The target is a putative ferrous iron regulator from Termititenax.

Target sequence: MERNSKQQNERTLAVLKVFYKELLGLTAKKAAEQAEILASGISPEILERFCALIGHGQTHNIPTGPCCAQAKQFNAATVLPLNRLPLGVNAKVIYIRAAQDQALARLYELGVYPGQTLRIQQLYPTYILLVDGVRLAIDGRLAKLIYVEKI

Starting nanobody (VHH), numbered sequentially along the chain: QVQLVESGGGLVQPGGSLRLSCAASGFTLSDYNMGWFRQDPGKEREFVAALFGSGDGTAYADSVKGRFTISRDNAKNTLYLQMNNPKPEDTAVYYCAREPGGVIALRARYYDYWGQGTQVTVSS

Every structure described here, and every gain, loss or lack of change in binding, is computed rather than measured.

The first design makes the change T58Q in the nanobody's CDR2, and predicted binding is essentially unchanged. The binder has no reliable placement on the target with either threonine or the longer glutamine, so there are no contacts to compare. The starting nanobody remains the parent sequence, on which the next design is built.

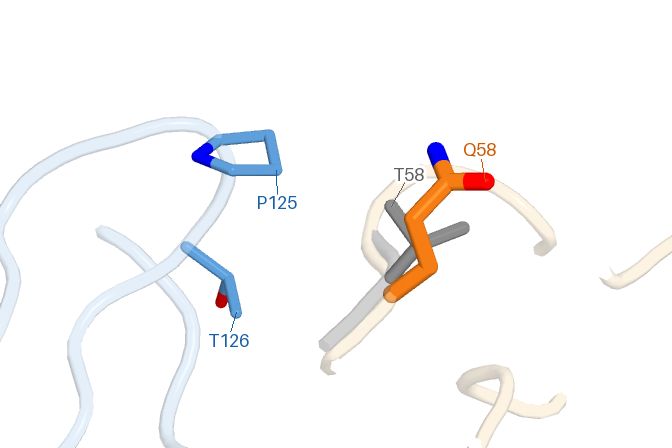
T58Q near target Pro125 and Thr126, with the old side chain in gray, the new one in orange and target residues in blue. Only one of the repeated predictions is pictured each time, with dashes for its possible hydrogen bonds; a bond that most other predictions lack is treated as absent in the text.

With I104R in CDR3, predicted binding is reduced. A branched hydrophobic side chain becomes long and positively charged, but neither version docks convincingly, so contacts cannot explain the loss. Ile104 stays.

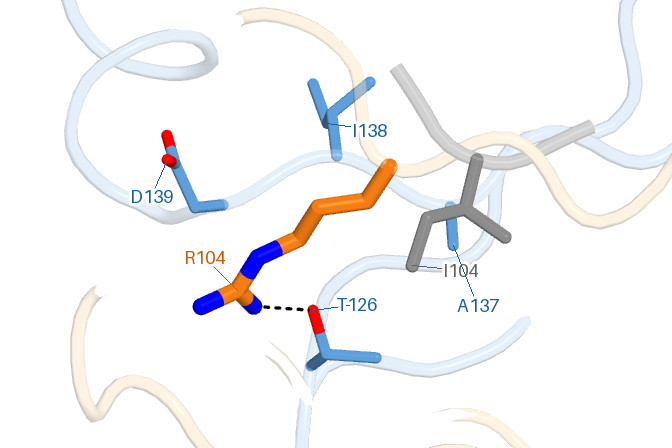
I104R with target Thr126, Ala137, Ile138 and Asp139.

The combination G57H+E99L+L106S has a negative predicted effect. It adds a ring to CDR2, while in CDR3 it removes a charge and trades a leucine for a small polar residue. The binding mode is still uncertain, no single change can be blamed, and all three are dropped.

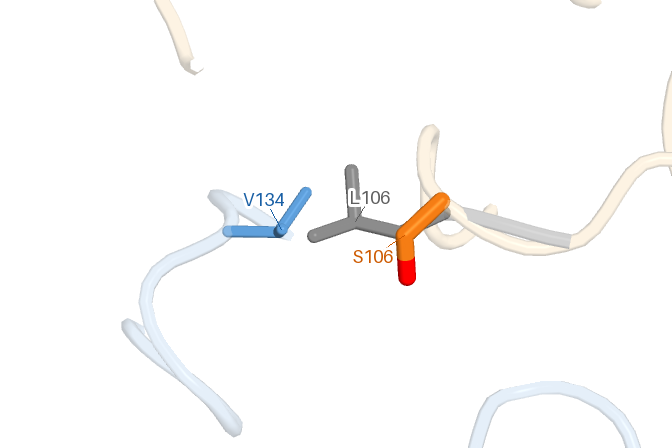
L106S near target Val134, with the old binder laid onto the new pose.

Next comes T58G in CDR2, and predicted binding is improved. The nanobody now adopts a credible pose, in which the backbone of Gly58 forms a hydrogen bond to target Thr126. Since neither threonine nor glutamine achieves this, glycine may supply the room or backbone flexibility needed for a close approach. This design becomes the parent sequence.

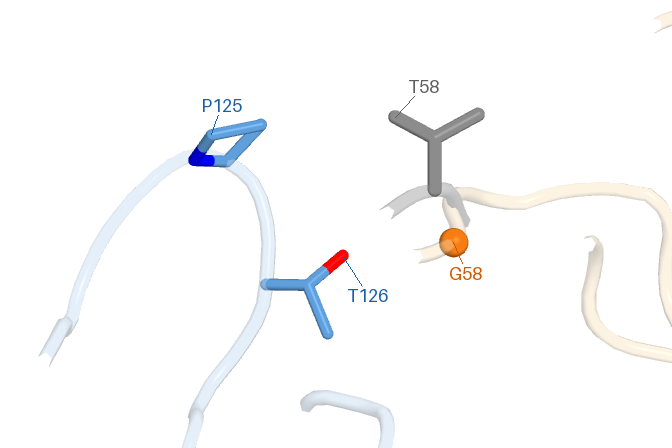
T58G beside target Pro125 and Thr126.

For E99Q in CDR3, the predicted effect is strongly positive. Glu99 forms a salt bridge with target Arg106, whereas the similarly sized but neutral Gln99 makes a hydrogen bond to it. Elsewhere, binder Arg107 gains a hydrogen bond to the backbone of target Gly133, and the backbone of binder Tyr110 loses one to target Arg106. A salt bridge is not automatically the better contact: an amide may keep a polar link while costing less to remove from water. E99Q is carried forward.

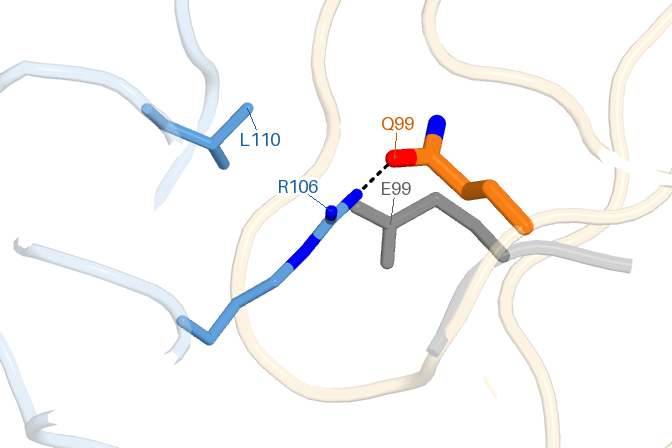
E99Q with target Arg106 and Leu110.

Predicted binding is greatly reduced by G57P+G58Q+V103T. In the parent sequence, Gly57 grazes target Thr126, Gly58 hydrogen bonds to it, and Val103 of CDR3 nestles among target Arg106, Leu107, Leu110, Leu136 and Ile138. The variant can no longer be placed reliably. Stiffening CDR2 could be responsible, as could putting a hydroxyl into a largely hydrophobic patch. None of the changes is kept.

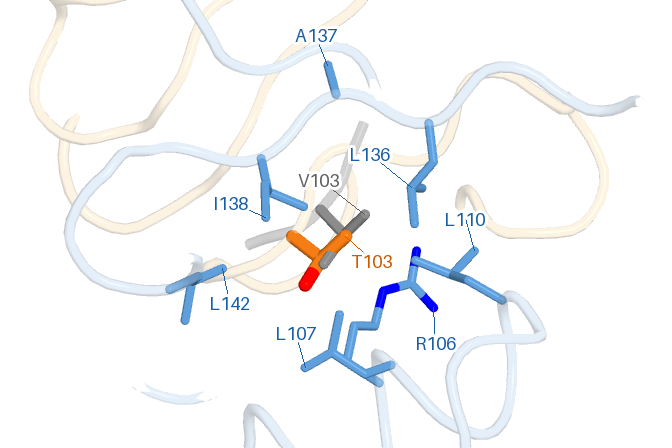
V103T among target Arg106, Leu107, Leu110, Leu136, Ile138 and neighboring residues.

The design F52V+G58S+G102S has a large negative predicted effect. Beforehand, Phe52 of CDR2 rests against target Thr126, Ala137 and Ile138, Gly58 bonds to target Thr126, and Gly102 of CDR3 just reaches target Ala137. Afterward, no dependable pose remains. Losing the ring may leave a gap, and the serines may crowd tight spots, but these effects cannot be separated. The parent sequence stands.

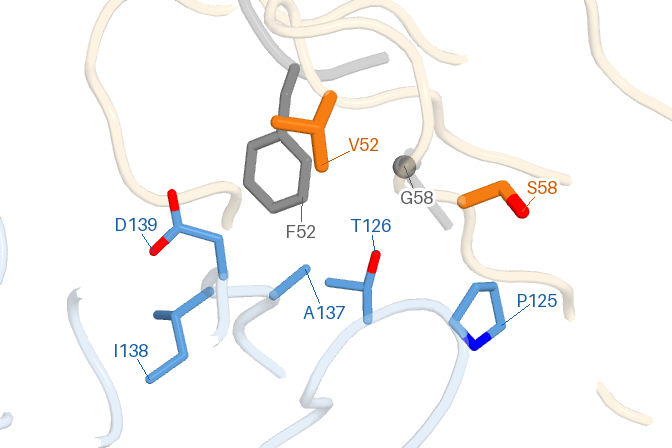
F52V+G58S with target Pro125, Thr126, Ala137, Ile138 and Asp139.

R109L in CDR3 leaves predicted binding about the same. Neither arginine nor leucine makes a lasting contact with the target, which probably explains why such a large shift in chemistry matters so little. Arg109 is retained.

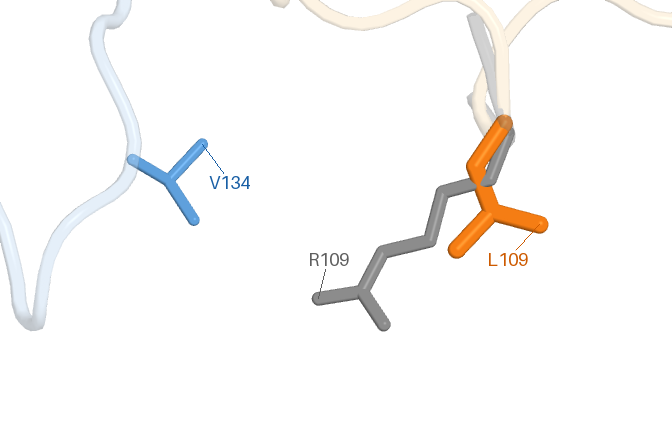
R109L with target Val134.

When P100W is introduced into CDR3, predicted binding is sharply reduced. Pro100 lies against target Arg106. Tryptophan keeps that contact and also reaches target Gln102, but the neighboring binder Gln99 loses its hydrogen bond to target Arg106. Proline's rigid ring may hold the loop in a shape that is worth more than the added contact, and it stays.

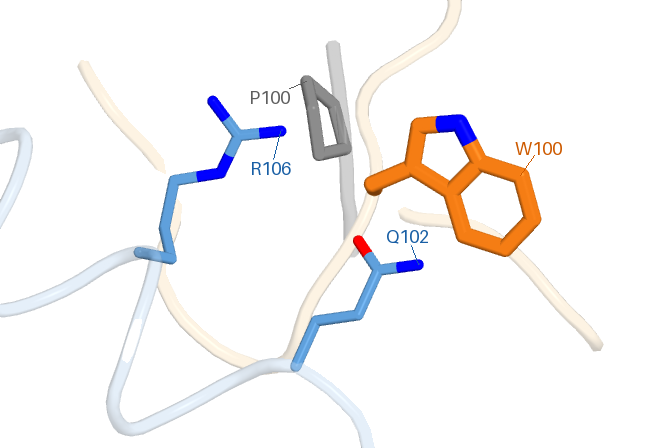
P100W beside target Gln102 and Arg106.

Combining F52Y+P100R+V103T gives a strongly negative predicted effect. Phe52 and Val103 both touch target Ile138 in the parent sequence, and each now acquires a hydroxyl, while the proline against target Arg106 becomes another positive charge. Buried polar groups or charge repulsion could be at fault, though the new pose is too uncertain to tell. The design is set aside.

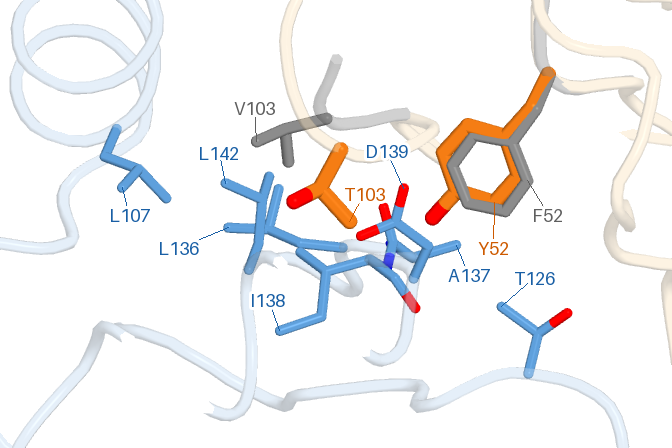
V103T+F52Y laid onto the earlier design's pose, near target residues including Leu107, Thr126, Leu136 and Ile138.

With N33D+R107D+Y111F, predicted binding is improved. Binder positions 33 in CDR1 and 111 in CDR3 have no persistent target contact before or after, and Asp107 gives up the hydrogen bond from Arg107 to the backbone of target Gly133.

Other CDR3 contacts shift. Binder Val103 gains a backbone hydrogen bond to target Arg106, binder Leu106 exchanges packing against target Leu136 for Ile128, and binder Ile104 stops packing against target Ala137. The benefit may therefore come indirectly, from a resettled loop or altered charge, and no one change can take the credit. All three enter the parent sequence.

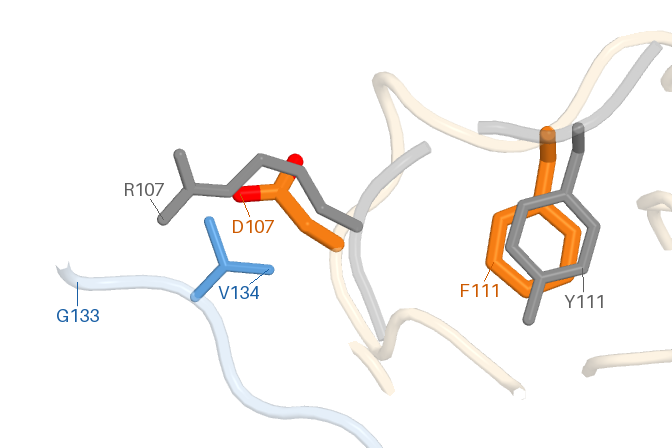
R107D+Y111F with target Gly133 and Val134.

On its own, F52L in CDR2 reduces predicted binding. Phenylalanine covers target Thr126, Ala137 and Ile138, whereas leucine meets Ile138 and Asp139. Hydrophobicity alone seems insufficient here, and the broad, flat ring probably fits this surface better. Phe52 is kept.

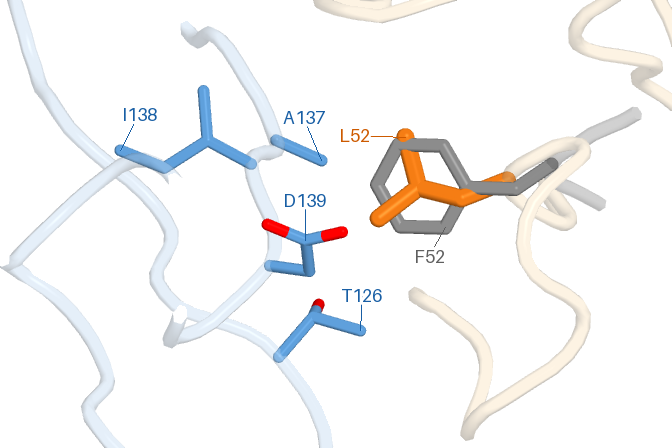
F52L against target Thr126, Ala137, Ile138 and Asp139.

The predicted effect of G58S+G102N+A105L is strongly negative. Each change enlarges a small binder residue: Gly58, bonded to target Thr126; Gly102, now brushing target Leu142; and Ala105 of CDR3, seated on target Leu110. The complex loses its well-defined arrangement, suggesting that at least one site cannot take the extra bulk. The small residues remain.

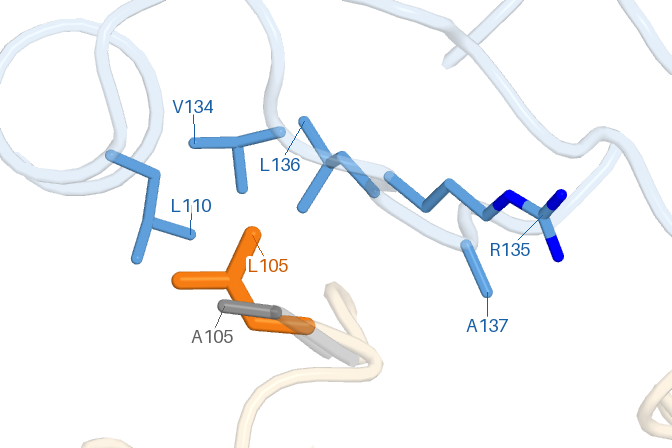
A105L with target Leu110 and Val134 through Ala137.

After G101M in CDR3, predicted binding is effectively unchanged. Glycine and methionine both only skim target Arg106, so there appears to be room for a side chain but little for it to grip. The change is not adopted.

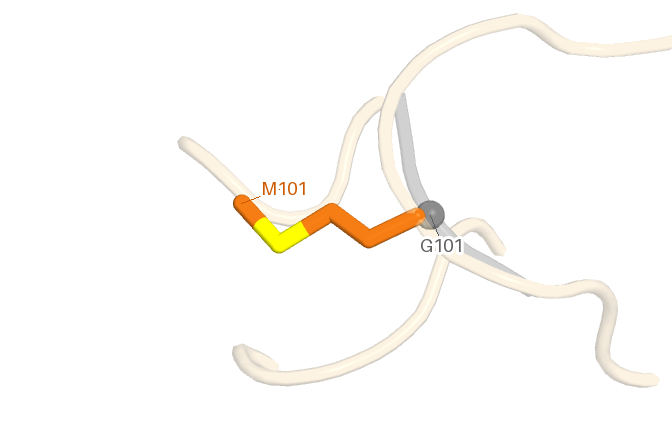
G101M, with no target residue close enough to be drawn.

The change I104Q greatly reduces predicted binding. Both residues make the same backbone-to-backbone hydrogen bond with Ala137, which lies in a target strand, so the contacts do not explain the loss. One possibility is that isoleucine, being hydrophobic and inclined to an extended backbone, supports this stretch of CDR3. The parent sequence is retained.

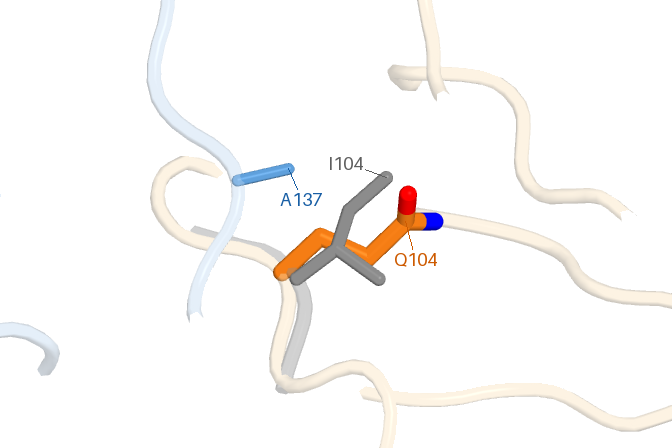
I104Q beside target Ala137.

For I104N at the same position, the predicted effect is also strongly negative. The backbone bond with target Ala137 survives, and binder Ala59 gains packing against target Ile128. However, binder Phe52 and Gly58 lose their contacts with target Thr126, and binder Val103 loses its hydrogen bond to target Arg106. Together with the glutamine result, this suggests that a polar side chain suits the position poorly even when the backbone still pairs. Isoleucine stays.

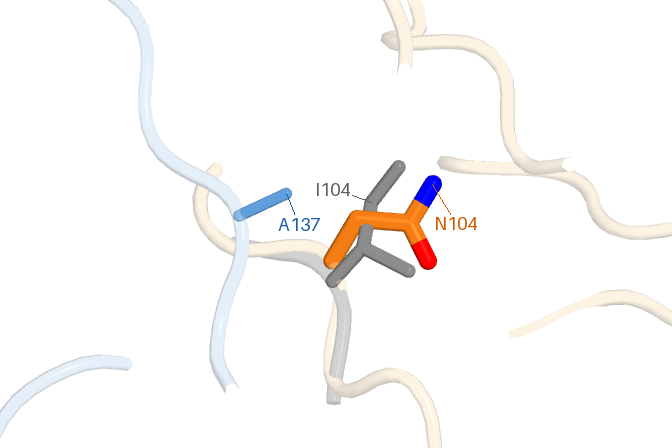
I104N beside target Ala137.

In the design F52L+A59Q+I104T, predicted binding is much reduced. Ala59 of CDR2 has only glancing contact with target Ile128 and Ala137, while Gln59 presses against Ile128 and hydrogen bonds to target Gln122 and Thr126. Thr104 preserves the backbone bond with target Ala137, but Leu52 has no stable contact and Gly58 loses its bond to target Thr126. The new hydrogen bonds apparently cannot offset the losses, and the design is discarded.

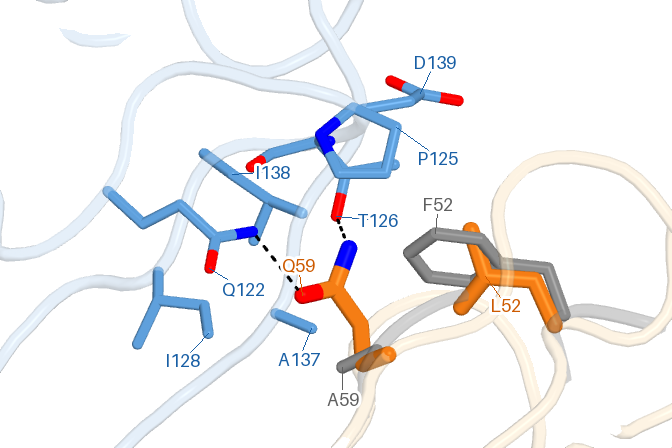
F52L+A59Q with target residues including Gln122, Thr126, Ile128, Ala137 and Ile138.

Making Q99Y+L106F+Y110F in CDR3 has a large negative predicted effect. Tyr99 only brushes target Arg106 and Leu110, and the hydrogen bonds from binder positions 99 and 103 to Arg106 disappear. Phe106 keeps leucine's packing against target Ile128 and Arg135 and its backbone bond with Arg135, adding contact with target Leu136 and Ala137. Binder Phe110 still touches target Leu110 but loses tyrosine's contact with Val134. The missing hydrogen bonds are a plausible cause, though no change is isolated. None is kept.

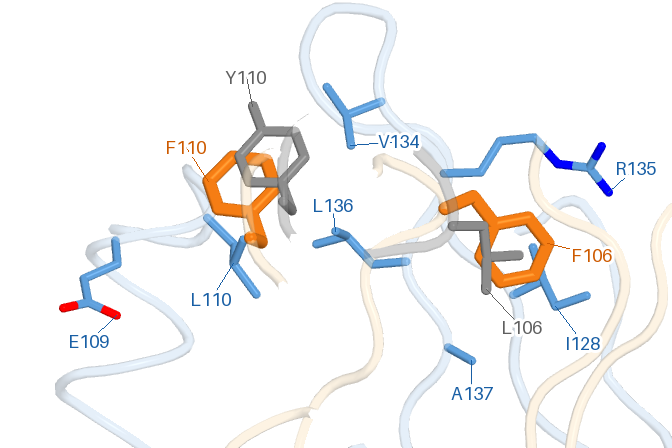
L106F+Y110F with target Glu109, Leu110, Ile128 and Val134 through Ala137.

The best design overall carries N33D+T58G+E99Q+R107D+Y111F. Its predicted binding is greatly improved over the start, and its interface is modelled with confidence.

Final sequence: QVQLVESGGGLVQPGGSLRLSCAASGFTLSDYDMGWFRQDPGKEREFVAALFGSGDGGAYADSVKGRFTISRDNAKNTLYLQMNNPKPEDTAVYYCARQPGGVIALDARYFDYWGQGTQVTVSS

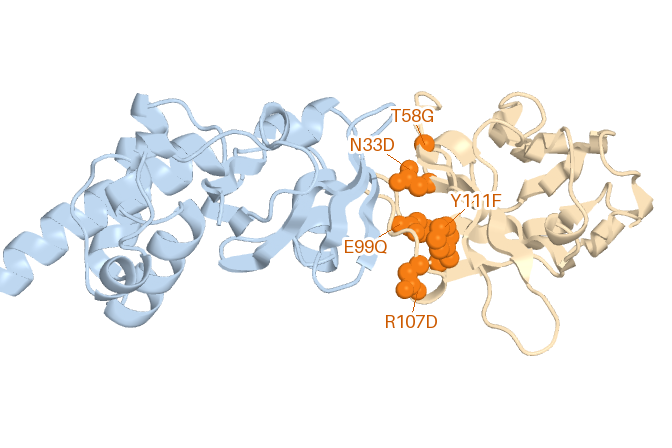
The whole final complex, with the target in pale blue, the binder in pale orange and side chains that differ from the start as orange spheres.

Against this target, the predictions favor a CDR3 that pairs with a target strand, with the backbones of binder Ile104 and Leu106 bonding to target Ala137 and Arg135. Nonpolar packing surrounds this pairing. Binder Val103 fills the patch formed by target Leu107, Leu110, Leu136 and Ile138, binder Leu106 meets target Ile128, and the binder's small Ala105 and aromatic Tyr110 rest on target Leu110. The target's helical Arg106 is best met by a neutral amide at binder position 99, a proline at 100 and the backbone of Val103.

In CDR2, the predictions favor a phenyl ring at 52 and glycine at 58, both engaging target Thr126, while framework Lys65 adds a hydrogen bond to target Gln122. Binder Asp33, Asp107 and Phe111 are favored as a group, despite making no steady contact.

The predictions argue against polar or charged side chains at binder position 104, leucine at 52 and tryptophan at 100. Less certainly, because the evidence comes from combined changes, they also disfavor a hydroxyl at 103 and extra bulk at 102 or 105. Added contacts bring no predicted gain in the designs that lose the existing hydrogen bonds to target Arg106 or Thr126.